The binder covers a largely hydrophobic surface of the flavoprotein MioC from Vibrio, where a leucine-rich helix lies beside a beta strand and charged residues line the rim. The starting design, a 66-residue minibinder, rests its first helix against that target helix and pairs its first strand with the target strand through backbone hydrogen bonds.

Target sequence: MIHIITGSTLGGAEYVGDHLSDLLVEQGLETTIHNQPDLADIPAQGTWLVITSTHGAGEYPDNIQPFIAALQSTPPRMSEVKFAVVGIGDSSYDTFCAAGKHAYHYLRILVAHH

Starting binder sequence: NEEEEEELSPELEILLRIILRFLRLLKRRISRIFKKYGIDPEIIFQVFVNGRTFTFIFTKDGSDEN

Co-folded model of the target and the binder:
Amino acid sequence: MIHIITGSTLGGAEYVGDHLSDLLVEQGLETTIHNQPDLADIPAQGTWLVITSTHGAGEYPDNIQPFIAALQSTPPRMSEVKFAVVGIGDSSYDTFCAAGKHAYHYLRILVAHH
Amino acid sequence: NEEEEEELSPELEILLRIILRFLRLLKRRISRIFKKYGIDPEIIFQVFVNGRTFTFIFTKDGSDEN
Repeated sequence: MIHIITGSTLGGAEYVGDHLSDLLVEQGLETTIHNQPDLADIPAQGTWLVITSTHGAGEYPDNIQPFIAALQSTPPRMSEVKFAVVGIGDSSYDTFCAAGKHAYHYLRILVAHH
Repeated sequence: NEEEEEELSPELEILLRIILRFLRLLKRRISRIFKKYGIDPEIIFQVFVNGRTFTFIFTKDGSDEN
């Protein structure tokens, strides 16, 4: 089971998530899509695919911010979670993909500390 | 030197292949649009998995020939 978790300001992450879900299902994998993710609704098992753009000066978009905040304040046991992150950014900004980089680094910490 | 990552799980390996293939196809399609309309935004995708980073930069000048 692959849990697709998206955040973007203009719908870019949602577009990518929808297309990746279709391709994954064609390969026989099961997916769920969380476009306004709530940590309580996402099992801490299987595979997490986080797709996020970067907003402002390196911040998470509003629709994924509560999910990230919940992970930071009350993380579940993550020892069985496999994960990948796709960051979307504009290379004309110094902080391109900063949200994606932060999400990946933080998930690595959570899995290591289980 | 032991910092190299272990092999991906089968599910994560399939996921990574699909992500990279999708982004390569998207890069070609977006580059044609940039050329057609004479725009040059720099859109970047980074894929982070198993200690590795893959970077795709979508620009007018990033178009590849056949």

All structures and outcomes here come from computer prediction and scoring of the interface, and none has been checked by experiment. Each trial makes one or more mutations in the baseline, the best binder up to that point.

## Trial 1: Phe48Asp

The binder's Phe48 pairs its backbone with target Val85 and lays its ring against Val85, Gly100, Lys101 and Tyr104. With aspartate in its place, predicted binding is reduced. The binder shifts along the target strand: Asp48 pairs with target Phe83, and binder Glu42 trades target Ser91 for Gly89. A short, charged side chain probably cannot fill the nonpolar site that keeps the strands in register.

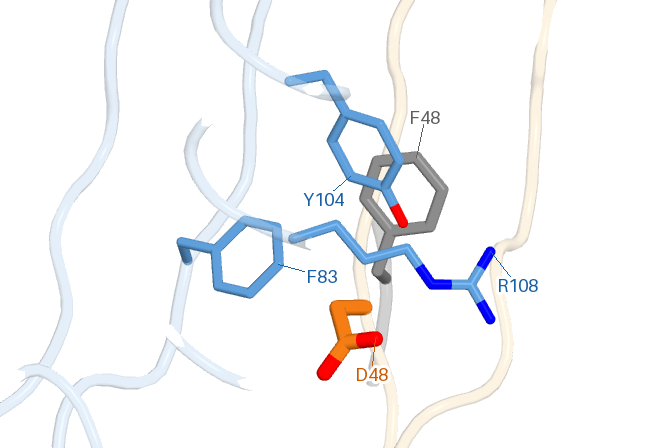
Phe48Asp, with the old binder laid onto the new pose, shows the old side chain in gray, the new one in orange, and target Phe83, Tyr104 and Arg108 in blue. Only one of the repeated predictions is pictured each time, with dashes for its possible hydrogen bonds; the text follows the consensus of the predictions, so the two can differ.

## Trial 2: Ile19Lys, Ile43Lys, Asn50Ser

In the binder, Ile19 sits against target Leu20 and Val86, Ile43 grazes target Gly89, and the backbone of Asn50 hydrogen-bonds to target Tyr104. Changing all three brings a large predicted loss. The binder can no longer be placed reliably, so there are no new contacts to read. Burying a lysine at position 19 is a plausible cause, though the other mutations may contribute.

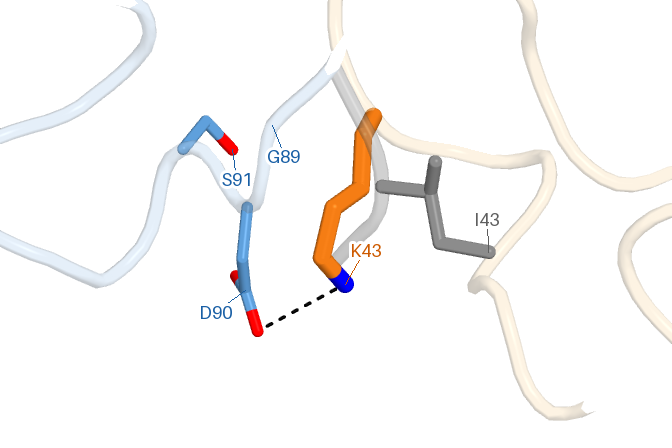
Ile43Lys beside target Gly89, Asp90 and Ser91.

## Trial 3: Pro41Arg

Pro41, in the loop leading into the binder's first strand, has no lasting contact with the target. The arginine variant is predicted to bind more tightly and becomes the baseline. Arg41 forms a salt bridge with target Asp90, and binder Ile44 picks up a contact with target Cys97. The long, positive side chain likely helps by reaching an acid that proline cannot, although freeing the loop from proline's rigidity may also matter.

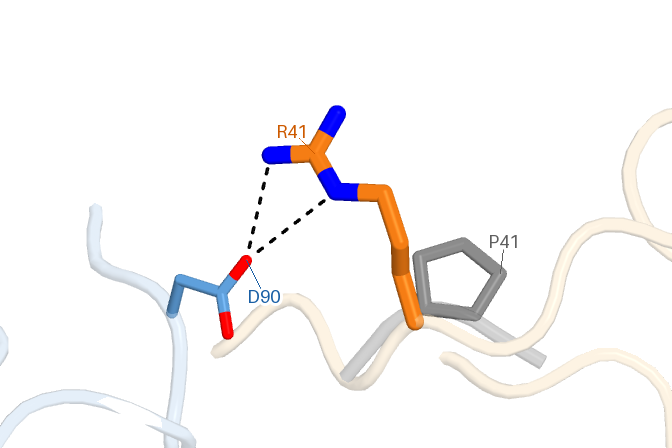
Pro41Arg and target Asp90.

## Trial 4: Ile18Leu, Phe22Asn, Arg52Met

On the binder helix, Ile18 meets target Leu23, Leu24 and Gln27, while Phe22 spans target Val16, His19, Leu20 and Leu23. Binder Arg52 only brushes target Tyr104. The triple mutant is far inferior by the score.

Asn22 retains only target Leu23, Leu18 lets go of target Gln27, and Met52 remains peripheral. Binder Ile19 also loses target Val86. Replacing a broad aromatic ring with a small polar amide probably does most of the damage, but this trial does not isolate it.

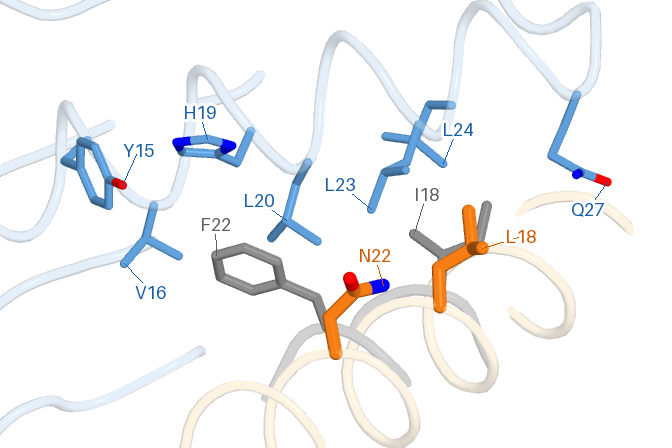
Ile18Leu and Phe22Asn against target Val16, His19, Leu20, Leu23, Leu24 and Gln27.

## Trial 5: Leu12Asp, Ile14Met, Val49Ser

Binder Leu12 lies loosely against target Thr47, Lys82, Phe83 and Ala84. The binder's Ile14 rests on target Leu29, and its Val49 on target Ala84. Together, the mutations reduce predicted binding.

Asp12 now touches target Lys82 and Met14 adds target Gln27, but Ser49 hardly reaches target Ala84. Binder Glu11 also loses its hydrogen bonds to target Met1 and Thr47 and its contact with Ile2. The cost may come from thinner packing at position 49, or from a new acid unsettling its neighbour Glu11.

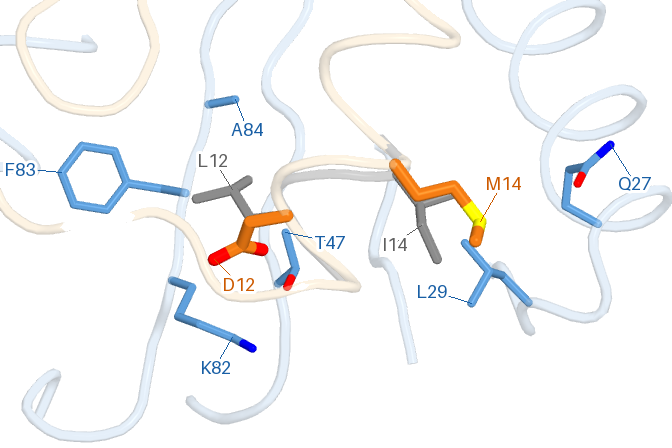
Leu12Asp and Ile14Met with target Gln27, Leu29, Thr47 and Lys82.

## Trial 6: Asn50Gln

Binder Asn50 hydrogen-bonds to target Tyr104 through its backbone. Lengthening it to glutamine leaves predicted binding essentially unchanged, and the baseline stays. Gln50 makes the same bond, which presumably depends little on the side chain.

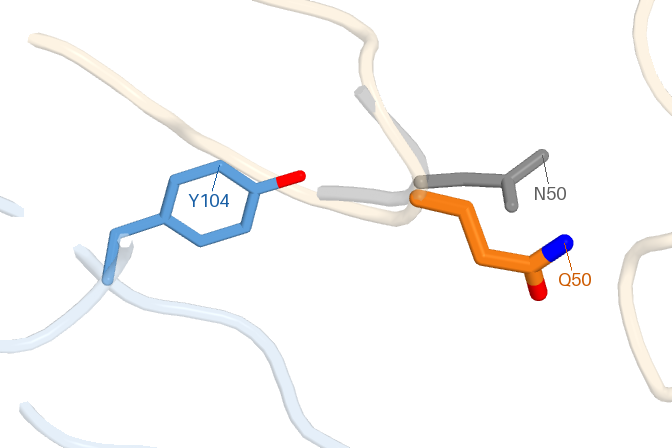
Asn50Gln next to target Tyr104.

## Trial 7: Leu12Gln, Gln46Glu, Phe48Met

Binder Leu12 makes only glancing contacts around target Lys82. On the binder strand, Gln46 pairs with target Gly87 and touches Cys97, while Phe48 fills the site between target Val85 and Tyr104. Predicted binding is improved, and all three mutations join Arg41 in the baseline.

Gln12 leans on target Lys82 and hydrogen-bonds to the backbone of target Phe83. Glu46 keeps the earlier contacts and adds a salt bridge to target Lys101. Met48 reaches the same residues as phenylalanine, suggesting that a flexible hydrophobe can serve here. The new polar interactions are a likely source of the gain, but no single mutation can be credited.

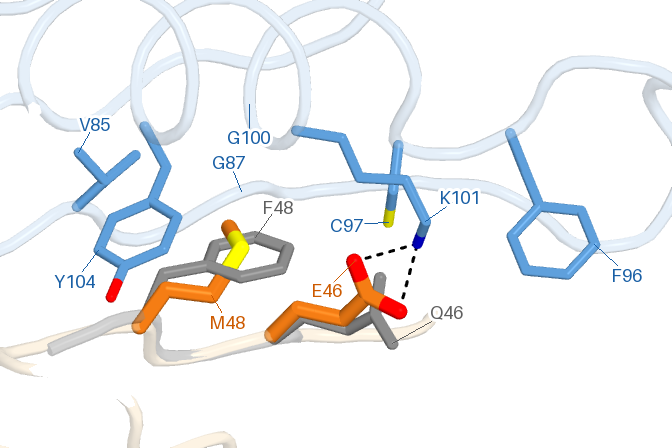
Phe48Met and Gln46Glu among target Val85, Gly87, Cys97, Lys101 and Tyr104.

## Trial 8: Asn50Tyr

An aromatic ring replaces binder Asn50, whose contact is the backbone bond to target Tyr104. The variant is about level by the score and is not carried forward. Tyr50 preserves that bond and adds packing against target Lys82 and Phe83, so extra contact at this edge does not appear to pay.

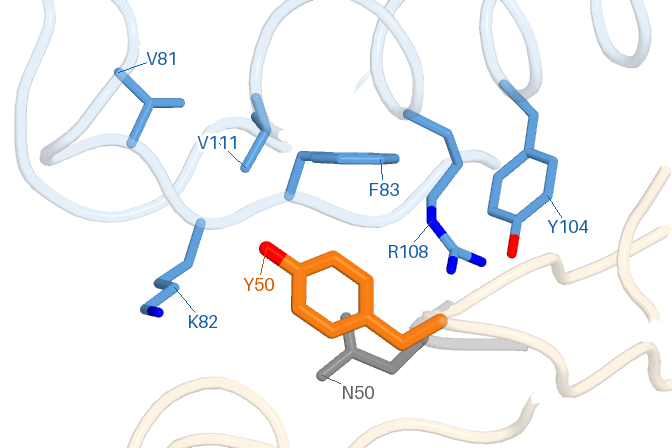
Asn50Tyr near target Lys82, Phe83, Tyr104 and Arg108.

## Trial 9: Glu42Lys

Binder Glu42 lies against target Ser91, with a backbone pairing and a further hydrogen bond. Reversing its charge gives neither a predicted gain nor a loss, so glutamate stays. Lys42 gives up the extra bond but keeps the packing and backbone pairing, which are probably what count here.

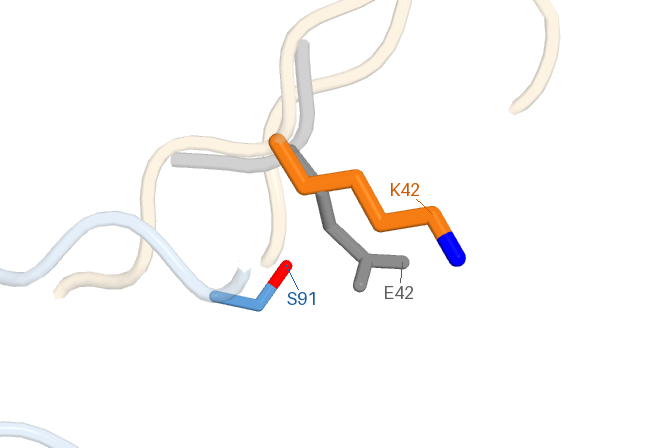
Glu42Lys beside target Ser91.

## Trial 10: Ser9Thr, Ile18Val, Glu42Lys

The binder's Ser9 skims target Lys82, its Ile18 contacts target Leu23, Leu24 and Gln27, and its Glu42 pairs with target Ser91. This combination is predicted to bind about as tightly as the baseline, which is retained. Thr9 settles against target Lys82, Val18 holds the leucines but loses target Gln27, and Lys42 keeps the pairing. The central packing and backbone bonds survive, which may explain the tolerance.

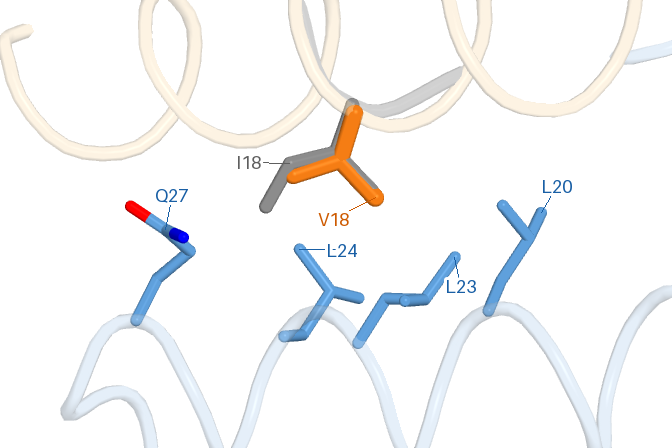
Ile18Val with target Leu20, Leu23, Leu24 and Gln27.

## Trial 11: Ile19Val, Phe22Leu, Phe45Arg

These binder residues share one hydrophobic patch: Ile19 covers target Leu20 and Val86, Phe22 lies along the target helix from Val16 to Leu23, and Phe45 meets target Val16 and Ile88. The mutant is predicted to bind far more weakly, and no dependable placement emerges. Shrinking two side chains while pushing a charge into the same patch probably breaks up the core, though their separate effects are unknown.

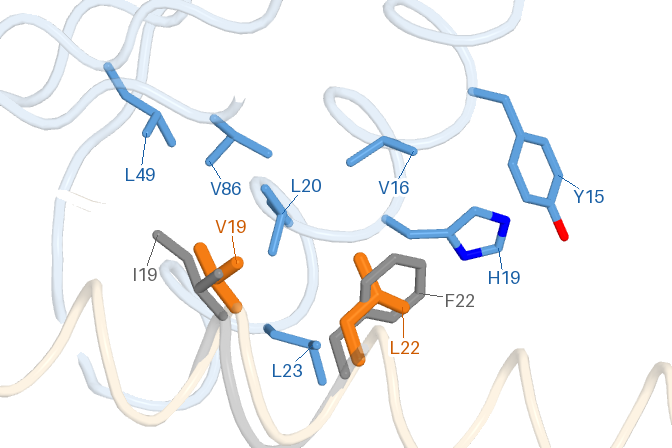
Phe22Leu and Ile19Val with target Val16, His19, Leu20, Leu23 and Val86.

## Trial 12: Arg41Pro, Glu46Gln, Met48Phe

Three binder positions return to their starting residues. Arg41 and Glu46 form salt bridges with target Asp90 and Lys101, respectively, and Met48 sits between target Val85 and Tyr104. The result is inferior by the score. Both salt bridges disappear, while the strand pairing persists and Phe48 covers much the same surface as methionine. That points to the charge pairs as useful, without separating them from the change at position 48.

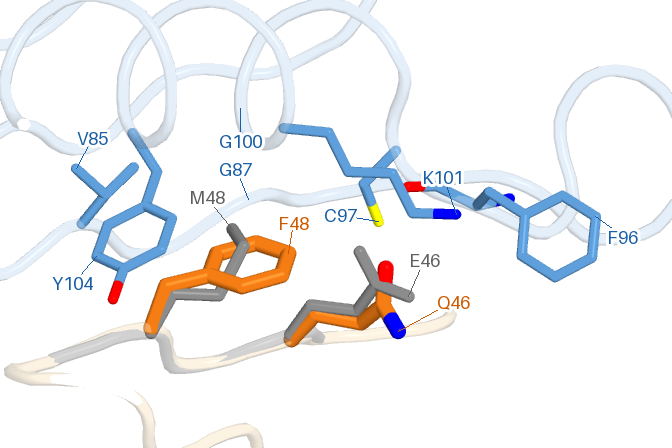
Met48Phe and Glu46Gln among target Val85, Gly87, Cys97, Lys101 and Tyr104.

## Trial 13: Ile18Val

Binder Ile18, which touches target Leu23, Leu24 and Gln27, is now shortened on its own. Predicted binding is about the same, and isoleucine stays. Val18 again keeps the leucines and loses the glutamine, suggesting that the nonpolar contacts matter most. Elsewhere, binder Glu3 forms a salt bridge with target Arg108, with no net benefit.

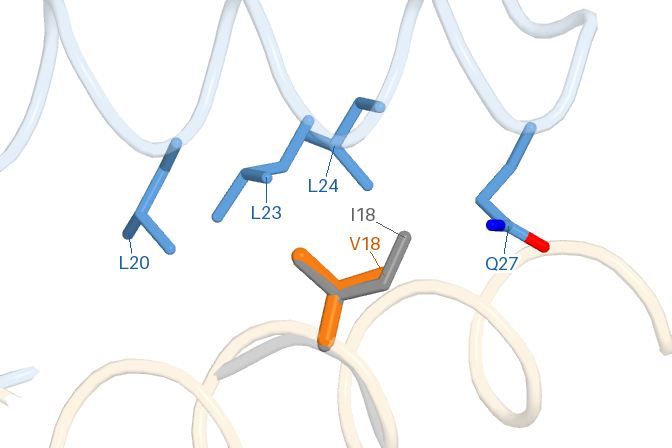
Ile18Val facing target Leu20, Leu23, Leu24 and Gln27.

## Trial 14: Ser63Ala

Ser63, in a loop near the binder's C terminus, makes no consistent contact with the target. Alanine leaves predicted binding effectively unchanged and is not adopted. It finds no partner either, as expected away from the interface.

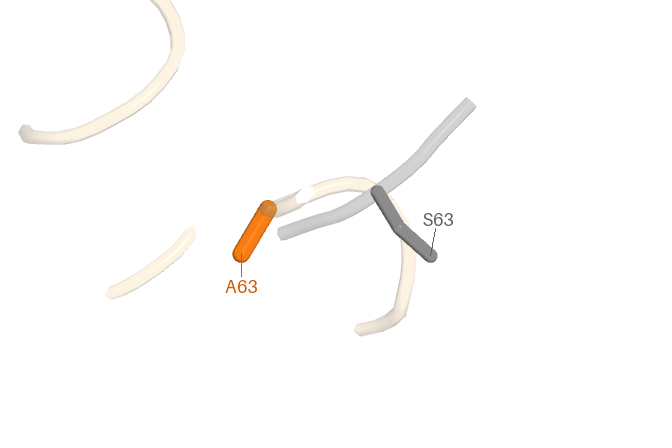
Ser63Ala, with no target residue close enough to draw.

## Trial 15: Ser9Thr

The binder's loop residue Ser9 only just reaches target Lys82. By the score, threonine is neither superior nor inferior, so the baseline stands. Thr9 makes fuller contact with that lysine, and the salt bridge between binder Glu3 and target Arg108 appears again. These peripheral interactions seem to add little.

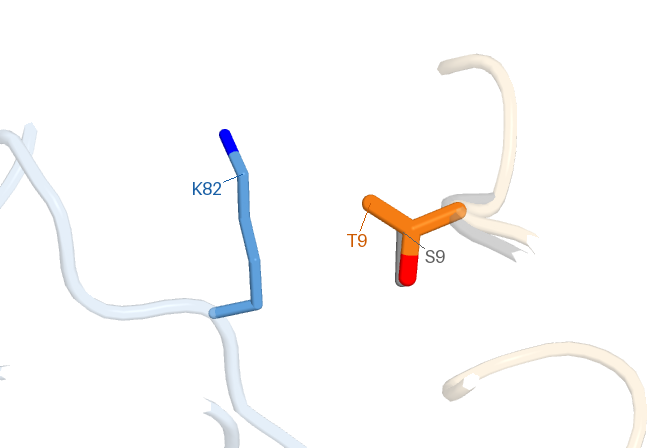
Ser9Thr next to target Lys82.

## Trial 16: Gln12Asp, Phe22Val, Ile44Met

Binder Gln12 touches target Lys82 and bonds to the backbone of Phe83, and binder Phe22 covers target Val16, His19, Leu20 and Leu23. The binder's Ile44 pairs with target Gly89 and contacts Ser91, Phe96 and Cys97. Predicted binding is sharply reduced.

Asp12 trades its hydrogen bond for a salt bridge with target Lys82, Val22 falls short of target Val16, and Met44 loses target Ser91. As in the earlier trial with Asp12, binder Glu11 comes away from target Met1, Ile2 and Thr47. That disruption and the smaller side chain at position 22 are both plausible causes.

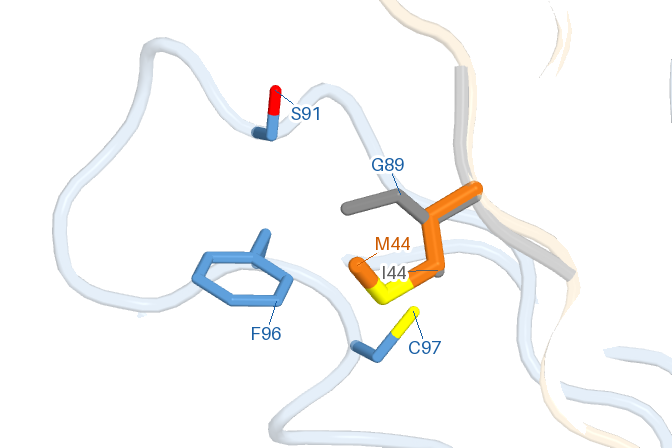
Ile44Met with target Gly89, Ser91, Phe96 and Cys97.

## Trial 17: Phe22Tyr

This mutation adds a hydroxyl to the binder ring that spans target Val16, His19, Leu20 and Leu23. Predicted binding holds steady, and phenylalanine remains. Tyr22 keeps all of those contacts. This fits a preference for a large aromatic side chain, although asparagine, leucine and valine appear here only alongside other mutations.

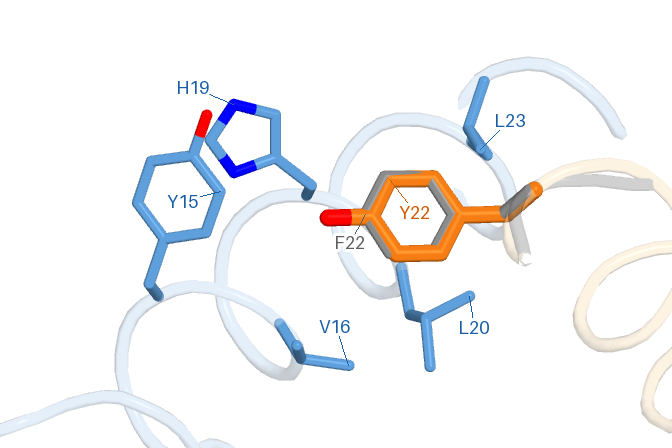
Phe22Tyr against target Tyr15, Val16, His19, Leu20 and Leu23.

## Trial 18: Glu3Arg

In the baseline, Glu3 near the binder's N terminus has no stable partner on the target. Switching it to arginine brings no appreciable predicted gain or loss, and the mutation is set aside. Arg3 is similarly unengaged, so the charge here probably matters little.

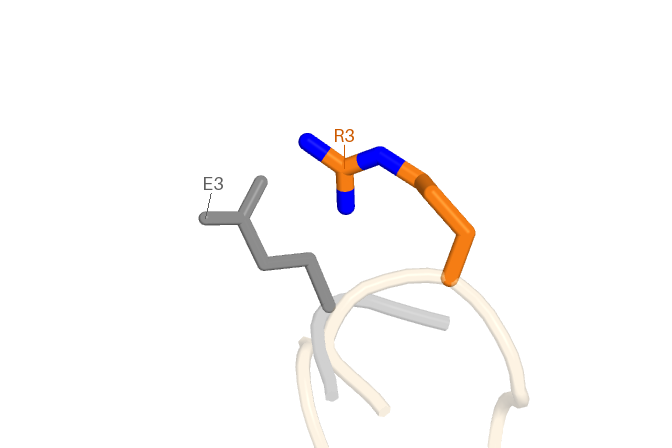
Glu3Arg, with no target residue near enough to be shown.

## What this target wants from a binder

The best design is the one from trial 7, carrying Leu12Gln, Pro41Arg, Gln46Glu and Phe48Met. It is far superior to the start by the score, and its interface is predicted with confidence.

Final binder sequence: NEEEEEELSPEQEILLRIILRFLRLLKRRISRIFKKYGIDREIIFEVMVNGRTFTFIFTKDGSDEN

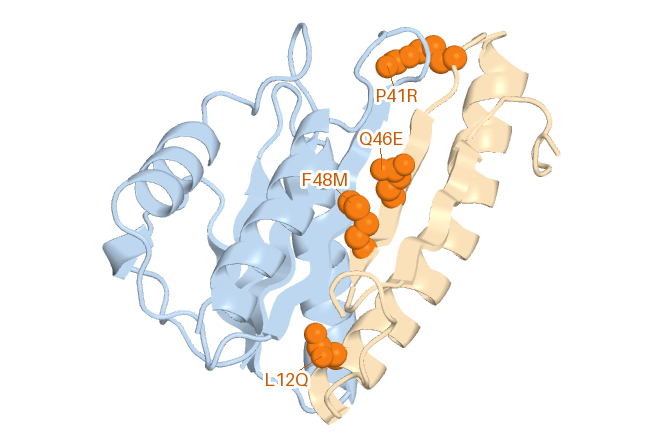
The whole final complex, with the target in pale blue, the binder in pale orange and the side chains that differ from the start as orange spheres.

The predictions favor a hydrophobic core beside a paired strand. Binder Leu15, Ile18, Ile19, Phe22 and Phe45 cover the target's nonpolar surface, with valine tolerated at position 18 and either phenylalanine or tyrosine at 22. The backbones of binder positions 42, 44, 46 and 48 pair with target Ser91, Gly89, Gly87 and Val85, and position 48 suits a sizeable hydrophobe such as methionine or phenylalanine.

Around that core, they favor matched polar partners. Arginine at binder position 41, facing target Asp90, has the most direct support. Glutamate at 46, facing target Lys101, and glutamine at 12, reaching the backbone of target Phe83, are supported as part of a group. Binder Glu11 ties the helix to target Met1 and Thr47, whereas the substitutions tried at binder positions 3, 9, 42 and 63, and the single changes at 50, make little difference.

The predictions disfavor aspartate at binder position 48. On the less direct evidence of combined mutations, they also argue against charges at 19 or 45, aspartate at 12, and smaller side chains in place of the ring at 22.